A nanobody against a fungal CENP-V/GFA domain

A tryptophan offers its broad ring from a loop of this target, a CENP-V/GFA domain-containing protein from leotiomyceta, beside a strand bearing a glutamate. The structures and changes in binding described here came from computation, and none was seen in an experiment.

Target sequence: MEEPVIYYGSCLCGGITYTLTGEPEQVVACYCSHCQKNAGSKYQIFAKYPSSSIDIEDPSDSMRYYTITKGTESGLPKEKHFCGNCGCTLWTVPWKHGGDIKLVRTSLIENGLAHFKPKAEIHKGQWTSDAL

Starting nanobody: EVQLVESGGGLVQPGGSLRLSCTASGMIFIDPVLGWYRQAPGNQRELAATIFPDGTQAYADSVKGRFTISRDKNTVYLQMNSLKPEDTAVYYCHLRDLSSQRRGPYYWGQGTQVTVSS

Co-folded model of the target and the binder:
Amino acid sequence: MEEPVIYYGSCLCGGITYTLTGEPEQVVACYCSHCQKNAGSKYQIFAKYPSSSIDIEDPSDSMRYYTITKGTESGLPKEKHFCGNCGCTLWTVPWKHGGDIKLVRTSLIENGLAHFKPKAEIHKGQWTSDAL
Amino acid sequence: EVQLVESGGGLVQPGGSLRLSCTASGMIFIDPVLGWYRQAPGNQRELAATIFPDGTQAYADSVKGRFTISRDKNTVYLQMNSLKPEDTAVYYCHLRDLSSQRRGPYYWGQGTQVTVSS
């Protein structure tokens, strides 16, 4: 029997590490203003995972969160989870599912940008040109 | 130990009403966000309504106009009017304290069954 694939990720300083078991439910490129700010780029690529598929190691208790309550498309809050030592954003957790789903940033996963190719783009209309 | 204790669930006819309540205890909460999630068989758990420390409320589109969330300190209420069969679910009380940016657990009640059937 084949074992499920395991992906490995970490924050910038390495203080928070995690594993992802199996393939994501979806890989998305998101152009909304929150994703642009979080990524420092035109868009953010995230992999949608059940929280139960993610195993987190944070021995120094460095993880922090910020709750985004305004300007969400759904009108519902979502959380940004990040490393309090290095500032690196790990994922977004929409409140819609009470923490059962994480939208994992693929750039933090080993080989993640090469492996996790988005098959969907959302909010692309919020990016209107390459100006600036 | 944090405890959330729900009450008020039950069986009701379509068009009927129920009032859920939930009391959070076991620690001092500084900026508690309280809410109600629901889970029908075979579905993911979904937010129904939430109320912030400043009184701001948010509702799922499926319940807007029919459900009203309110709170009195660490007790949260959900008034459910004009109930429909699709509102049948286990309803869970939920608390998150916004006073810290440190990672903290989501606090959940055990759930109370709401059944809407003719």

Numbering runs sequentially along each chain, without an antibody scheme. The tryptophan, target W95, initially lay against binder V33 and R96. The nanobody's framework held the rest of that loop, from target K96 to D100, while its CDR2 loop met target T69 and P77. In CDR3, binder R96 and Y106 engaged the glutamate, target E79. Each trial mutated the best design up to that point, the parent sequence, and was compared with it.

Trial 1, Q101R in CDR3, scored level with the parent sequence. The glutamine had rested on target R64 and shared a backbone hydrogen bond with target Y65. Arginine only grazed this strand, but binder G104 picked up a backbone bond to Y65, perhaps compensating. The glutamine stayed.

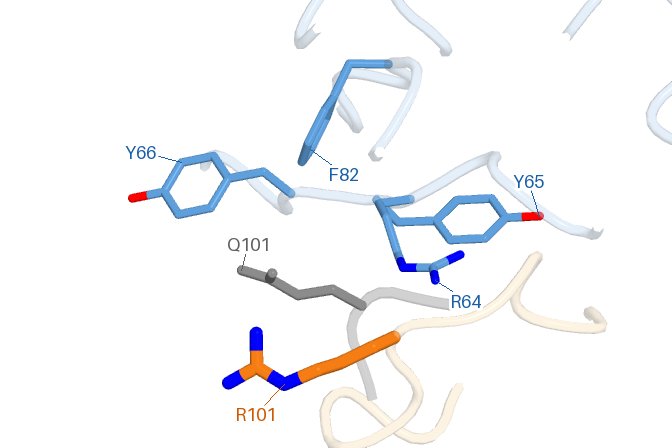
Q101R near target R64 and Y65, with the old side chain gray, the new one orange and target residues blue. These views use one predicted model apiece and draw its polar contacts as dashes; some don't hold up in repeat predictions, and the text doesn't count them.

Trial 2, Y106K in CDR3, gave a poorer predicted binder and was dropped. Tyrosine had hydrogen-bonded to target E79. Lysine might seem a natural partner for glutamate, but the complex could no longer be modelled reliably, suggesting that charge was no substitute for the ring and hydroxyl.

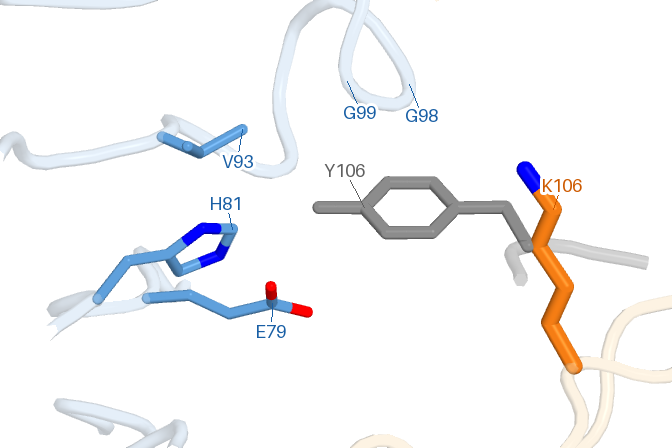
Y106K beside target E79, H81 and V93.

Trial 3 combined L98Y and R103E in CDR3 and was inferior by the score. The leucine had brushed target T67, and the arginine target I56, M63 and Y65. With no dependable pose for the mutant, neither change could be singled out, and neither was kept.

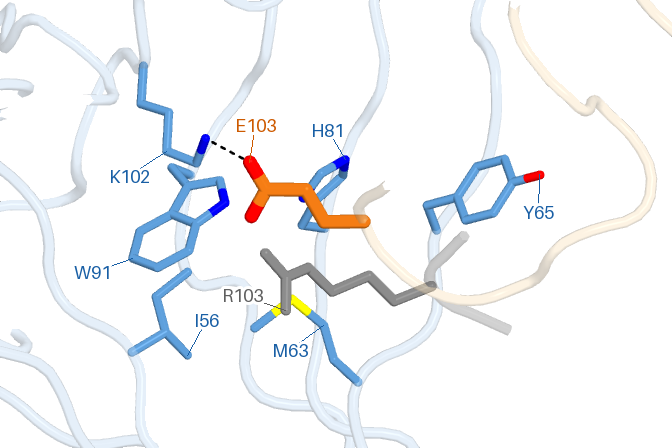
R103E with target I56, M63, Y65 and K102.

Trial 4, A58F in CDR2, brought a large predicted gain. Alanine had scarcely reached target G75 and L76, whereas phenylalanine lay against target T69 and P77. The larger hydrophobic side chain probably covered surface that a methyl group had left open. Although binder Q44 stopped packing against target H97, this became the parent sequence.

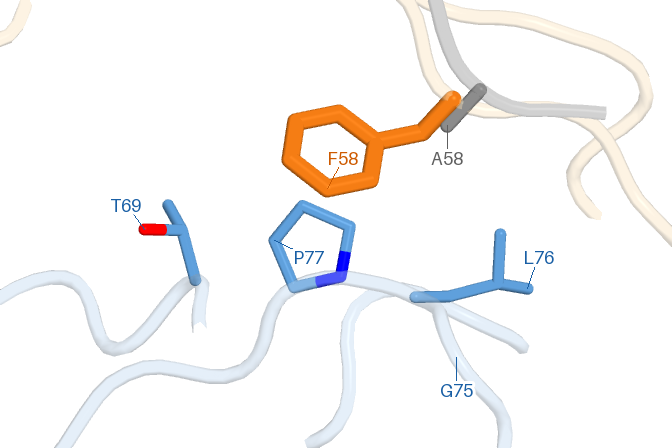
A58F near target T69, G75, L76 and P77.

Trial 5, R102S in CDR3, left the score essentially unchanged. Arginine had formed a salt bridge with target D61 while pressing against the like-charged target R64; serine merely skimmed target M63 and Y65. An attraction and a repulsion may have been removed together. The mutation was not adopted.

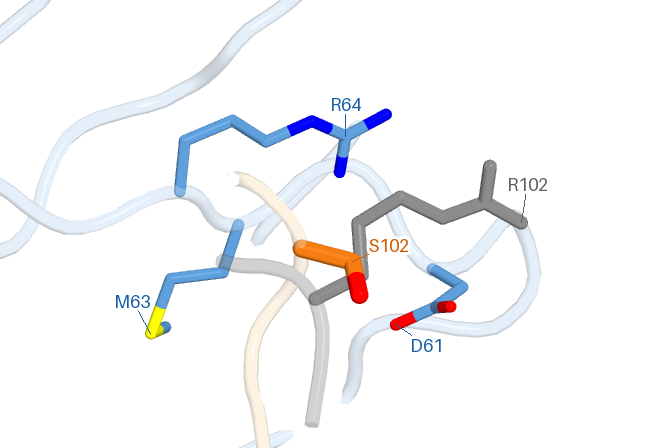
R102S beside target D61, M63 and R64.

In trial 6, L98Y alone was neither superior nor inferior by the score. Tyrosine settled against target T67, which leucine had only brushed. Binder T50 gained contact with target W95 while binder R96 lost it with target Y65, apparently an even exchange. The parent sequence stood.

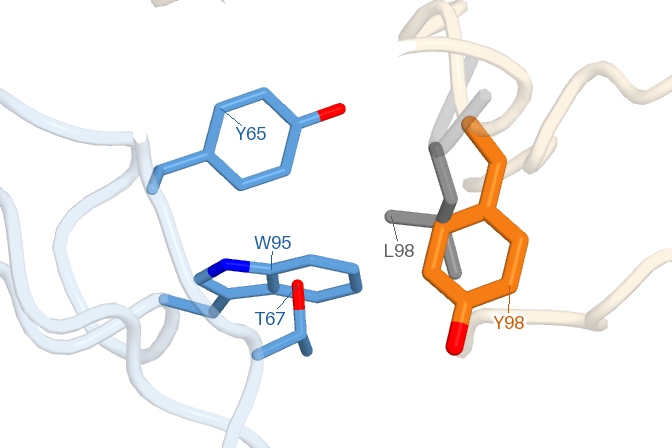
L98Y with target Y65, T67 and W95.

Trial 7 tested Q101R with F58 present and gave a comparable predicted binder. Glutamine's packing against target R64 gave way to glancing contacts from M63 to Y65. Binder T50 met target W95 and binder R102 leaned on target D61, without evident benefit, so the mutation was left out.

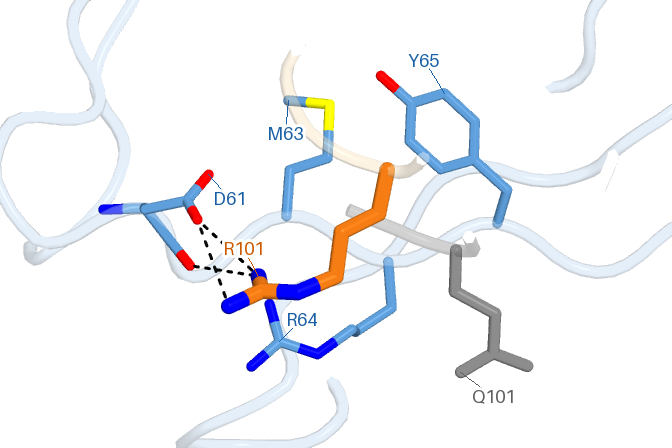
Q101R alongside target D61, M63, R64 and Y65.

Trial 8, V33L in CDR1 with Q101V, scored far below the parent sequence. Binder V33 had sat against target W95, and Q101 against target R64. No trustworthy pose emerged. Leucine may have crowded the tryptophan, or valine's branching may have strained CDR3, but the pair could not be separated and both were discarded.

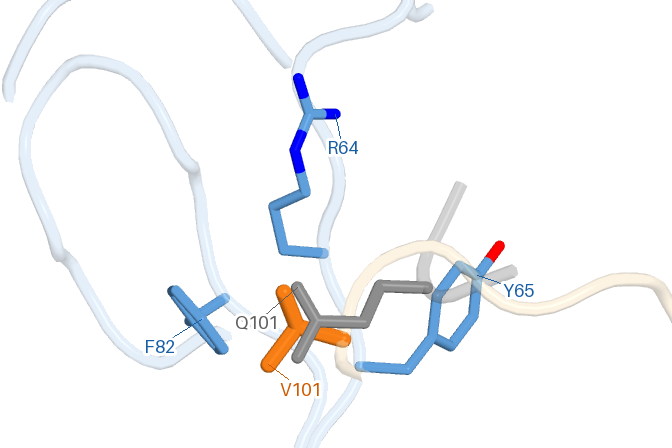
Q101V near target R64, Y65 and F82.

Trial 9 paired L98Y with Q101R and produced a better predicted binder. Where leucine had made only light contacts, tyrosine lay against target Y65 and E79 and hydrogen-bonded to the glutamate. Residue 101 moved from target R64 to D61, a more suitable neighbour for a positive charge. Binder Y37, Q44 and R45 gained contacts with target H97, while binder L47 left target W95 and F52 left target T69 and P77. Each mutation alone had been neutral on this parent sequence, so they seemed to cooperate, and both were carried forward.

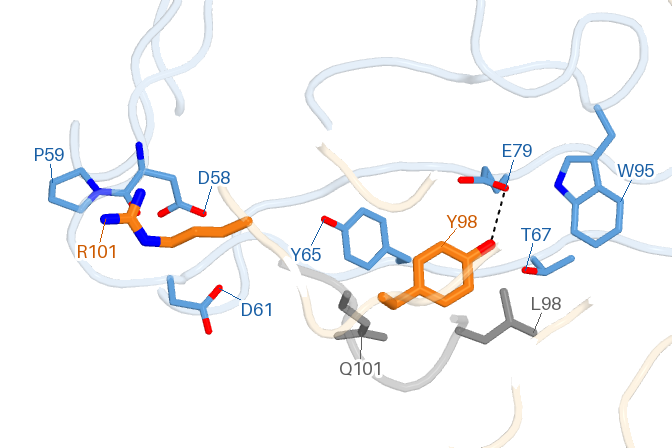
L98Y and Q101R near target D61, Y65 and E79, with the old binder laid onto the new pose.

Trial 10, P105I in CDR3, resulted in a predicted loss. Proline had rested on target Y65, but isoleucine found no lasting contact, and binder Q44, R45 and E46 lost contacts with target H97. Proline restricts the backbone and may have held CDR3 in a shape that suited both patches. It was retained.

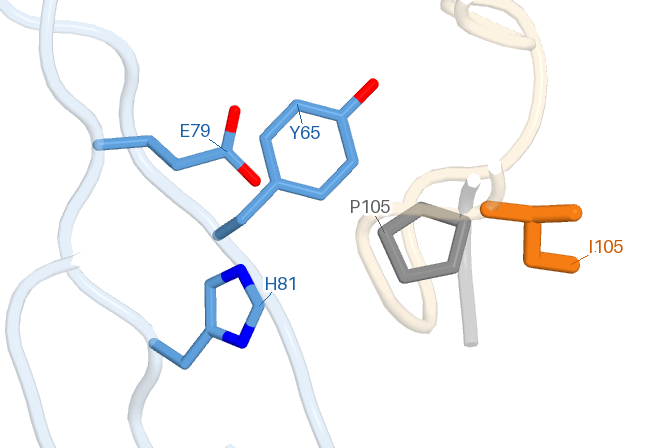
P105I beside target Y65, E79 and H81.

Trial 11, R101Y, scored below the parent sequence and was set aside. Arginine's contact with target D61 was replaced by a backbone hydrogen bond to target Y65, and the pose shifted. Binder Y37, Q44 and R45 gave up their earlier contacts with target H97. A new bond from Q44 to that histidine and renewed packing at target W95 and T69 apparently could not compensate.

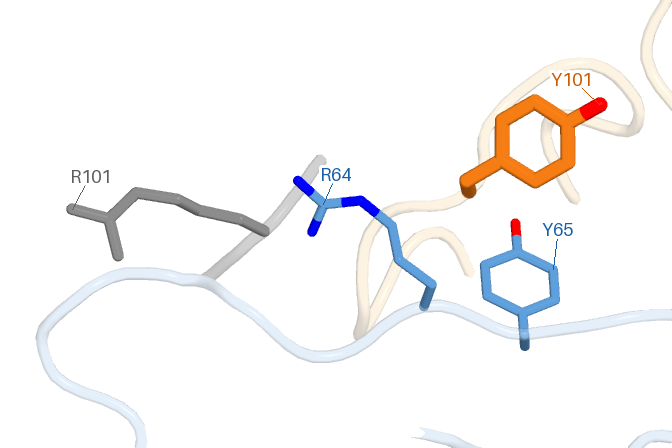
R101Y near target R64 and Y65, with the old binder laid onto the new pose.

With Y106L, trial 12 was inferior by the score. The tyrosine by now hydrogen-bonded to target E79 and H81 and lay over target G98 and G99. Leucine, shorter and lacking a hydroxyl, only grazed G98. The nanobody shifted, trading contacts at target H97 for others at T69, P77 and W95. Tyrosine stayed.

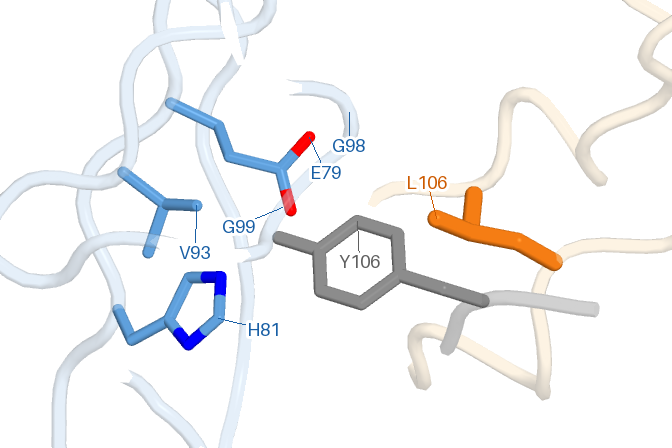
Y106L with target E79, H81, G98 and G99.

Trial 13, F52L in CDR2, was superior by the score and became the parent sequence. Both side chains packed against target W95. Elsewhere, binder F58 lost target T69 and binder R101 approached the like-charged target R64. Leucine may have fitted the tryptophan more comfortably, but the contacts did not explain the gain.

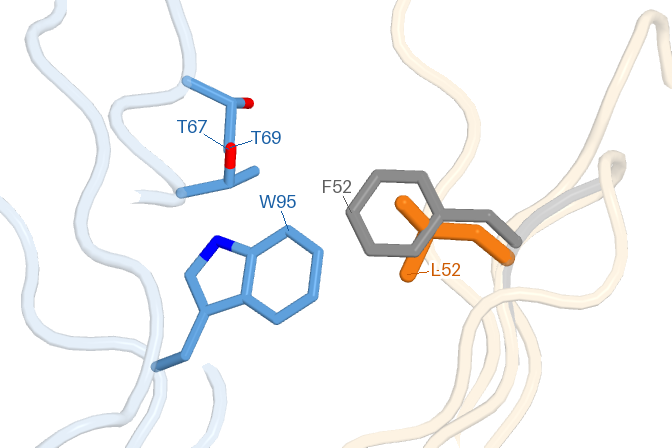
F52L near target T67, T69 and W95.

Trial 14 introduced Y106L alongside L52 and yielded a poorer predicted binder. The tyrosine's bonds to target E79 and H81 vanished, leucine made no persistent contact, and the framework again loosened at target H97. Added packing at target T67, T69 and W95 seemingly fell short, and the mutation was rejected.

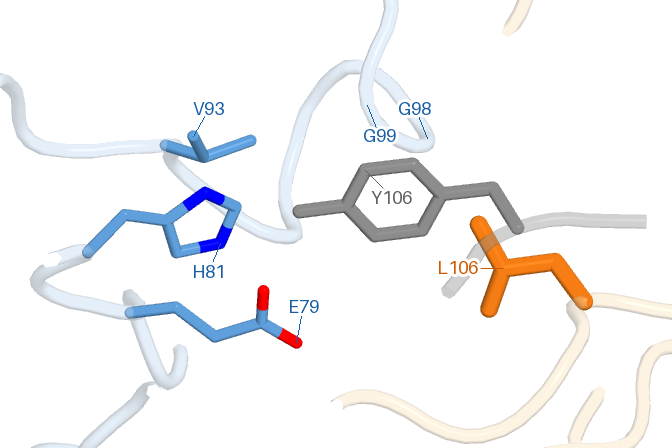
Y106L beside target E79, H81, V93 and G98.

Trial 15, R102S with R103E, scored below the parent sequence. Neither arginine had been in steady contact with the target. Serine brushed target D61 and Y65, and glutamate formed a salt bridge with target K102, yet binder Q44 and R45 lost their hold on target H97. The new bridge may have pulled the nanobody out of position. Neither mutation was kept.

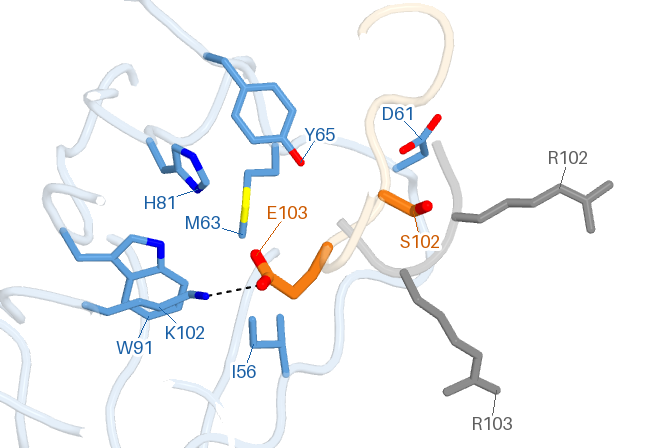
R102S and R103E with target D61, Y65 and K102.

Trial 16, R102S alone, brought no clear predicted gain or loss and was not adopted. Serine just reached target D61 where arginine had lacked a stable partner, and binder R101 moved away from target R64. This implicated R103E, alone or in combination, in the preceding loss.

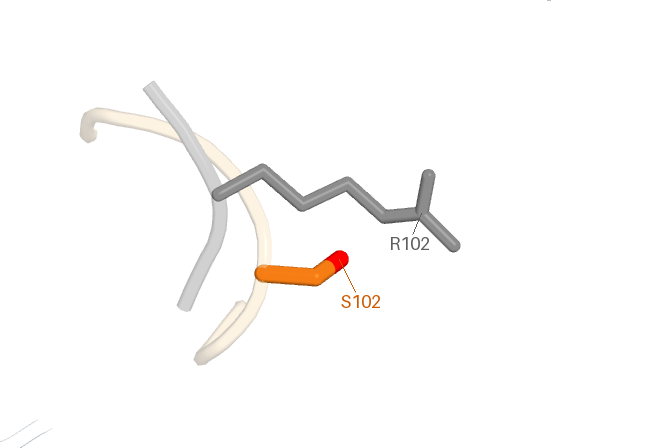
R102S, with no target residue close enough to be drawn.

Trial 17, F58Y, scored on a par with the parent sequence. Tyrosine preserved the packing against target P77 and added target L76 and W95, but its hydroxyl found no hydrogen bond and the broader contact brought no evident advantage. Phenylalanine remained.

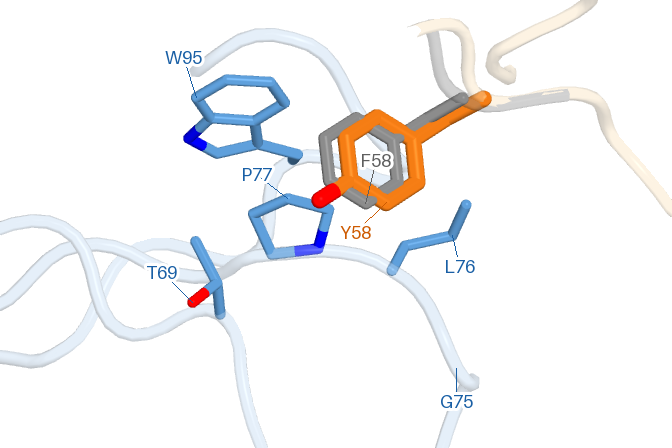
F58Y near target L76, P77 and W95.

Trial 18, F58I, gave an equivalent predicted binder, leaving the parent sequence in place. Isoleucine rested on target P77 as phenylalanine had, suggesting that hydrophobic bulk mattered here more than an aromatic ring.

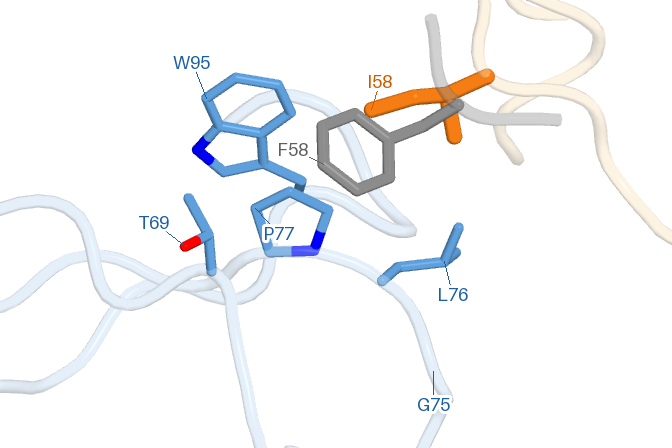
F58I near target L76, P77 and W95.

The best design was that of trial 13, carrying F52L, A58F, L98Y and Q101R. It scored far above the starting nanobody, and its interface was predicted with confidence.

Final nanobody: EVQLVESGGGLVQPGGSLRLSCTASGMIFIDPVLGWYRQAPGNQRELAATILPDGTQFYADSVKGRFTISRDKNTVYLQMNSLKPEDTAVYYCHLRDYSSRRRGPYYWGQGTQVTVSS

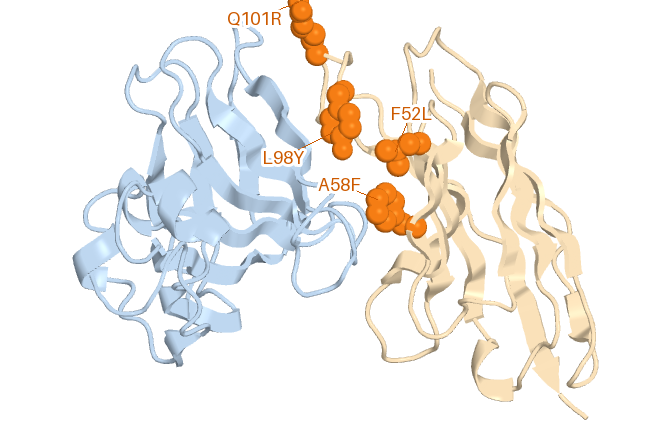
The final complex, with the target pale blue, the binder pale orange and side chains that differ from the start as orange spheres.

For this target, the predictions favored a sizeable hydrophobic side chain at binder position 58 to cover target P77, with phenylalanine, tyrosine and isoleucine serving similarly. Target W95 was surrounded by binder V33, T50, R96 and position 52, where leucine was preferred to phenylalanine. Target E79 suited a salt bridge from binder R96 and hydrogen bonds from tyrosines at 98 and 106, the latter also reaching target H81. Tyrosine 98 helped only together with arginine 101, near target D61, and proline was favored at 105, against target Y65. Binder position 102 tolerated serine or arginine.

The predictions argued against lysine or leucine at binder 106, isoleucine at 105, tyrosine at 101, the V33L and Q101V pair and, less certainly, glutamate at 103. They also favored preserving the framework's hold, through binder Y37 and Q44 to L47, on the target loop from W95 to D100: several predicted losses came with a loosening at target H97, even when new contacts appeared elsewhere.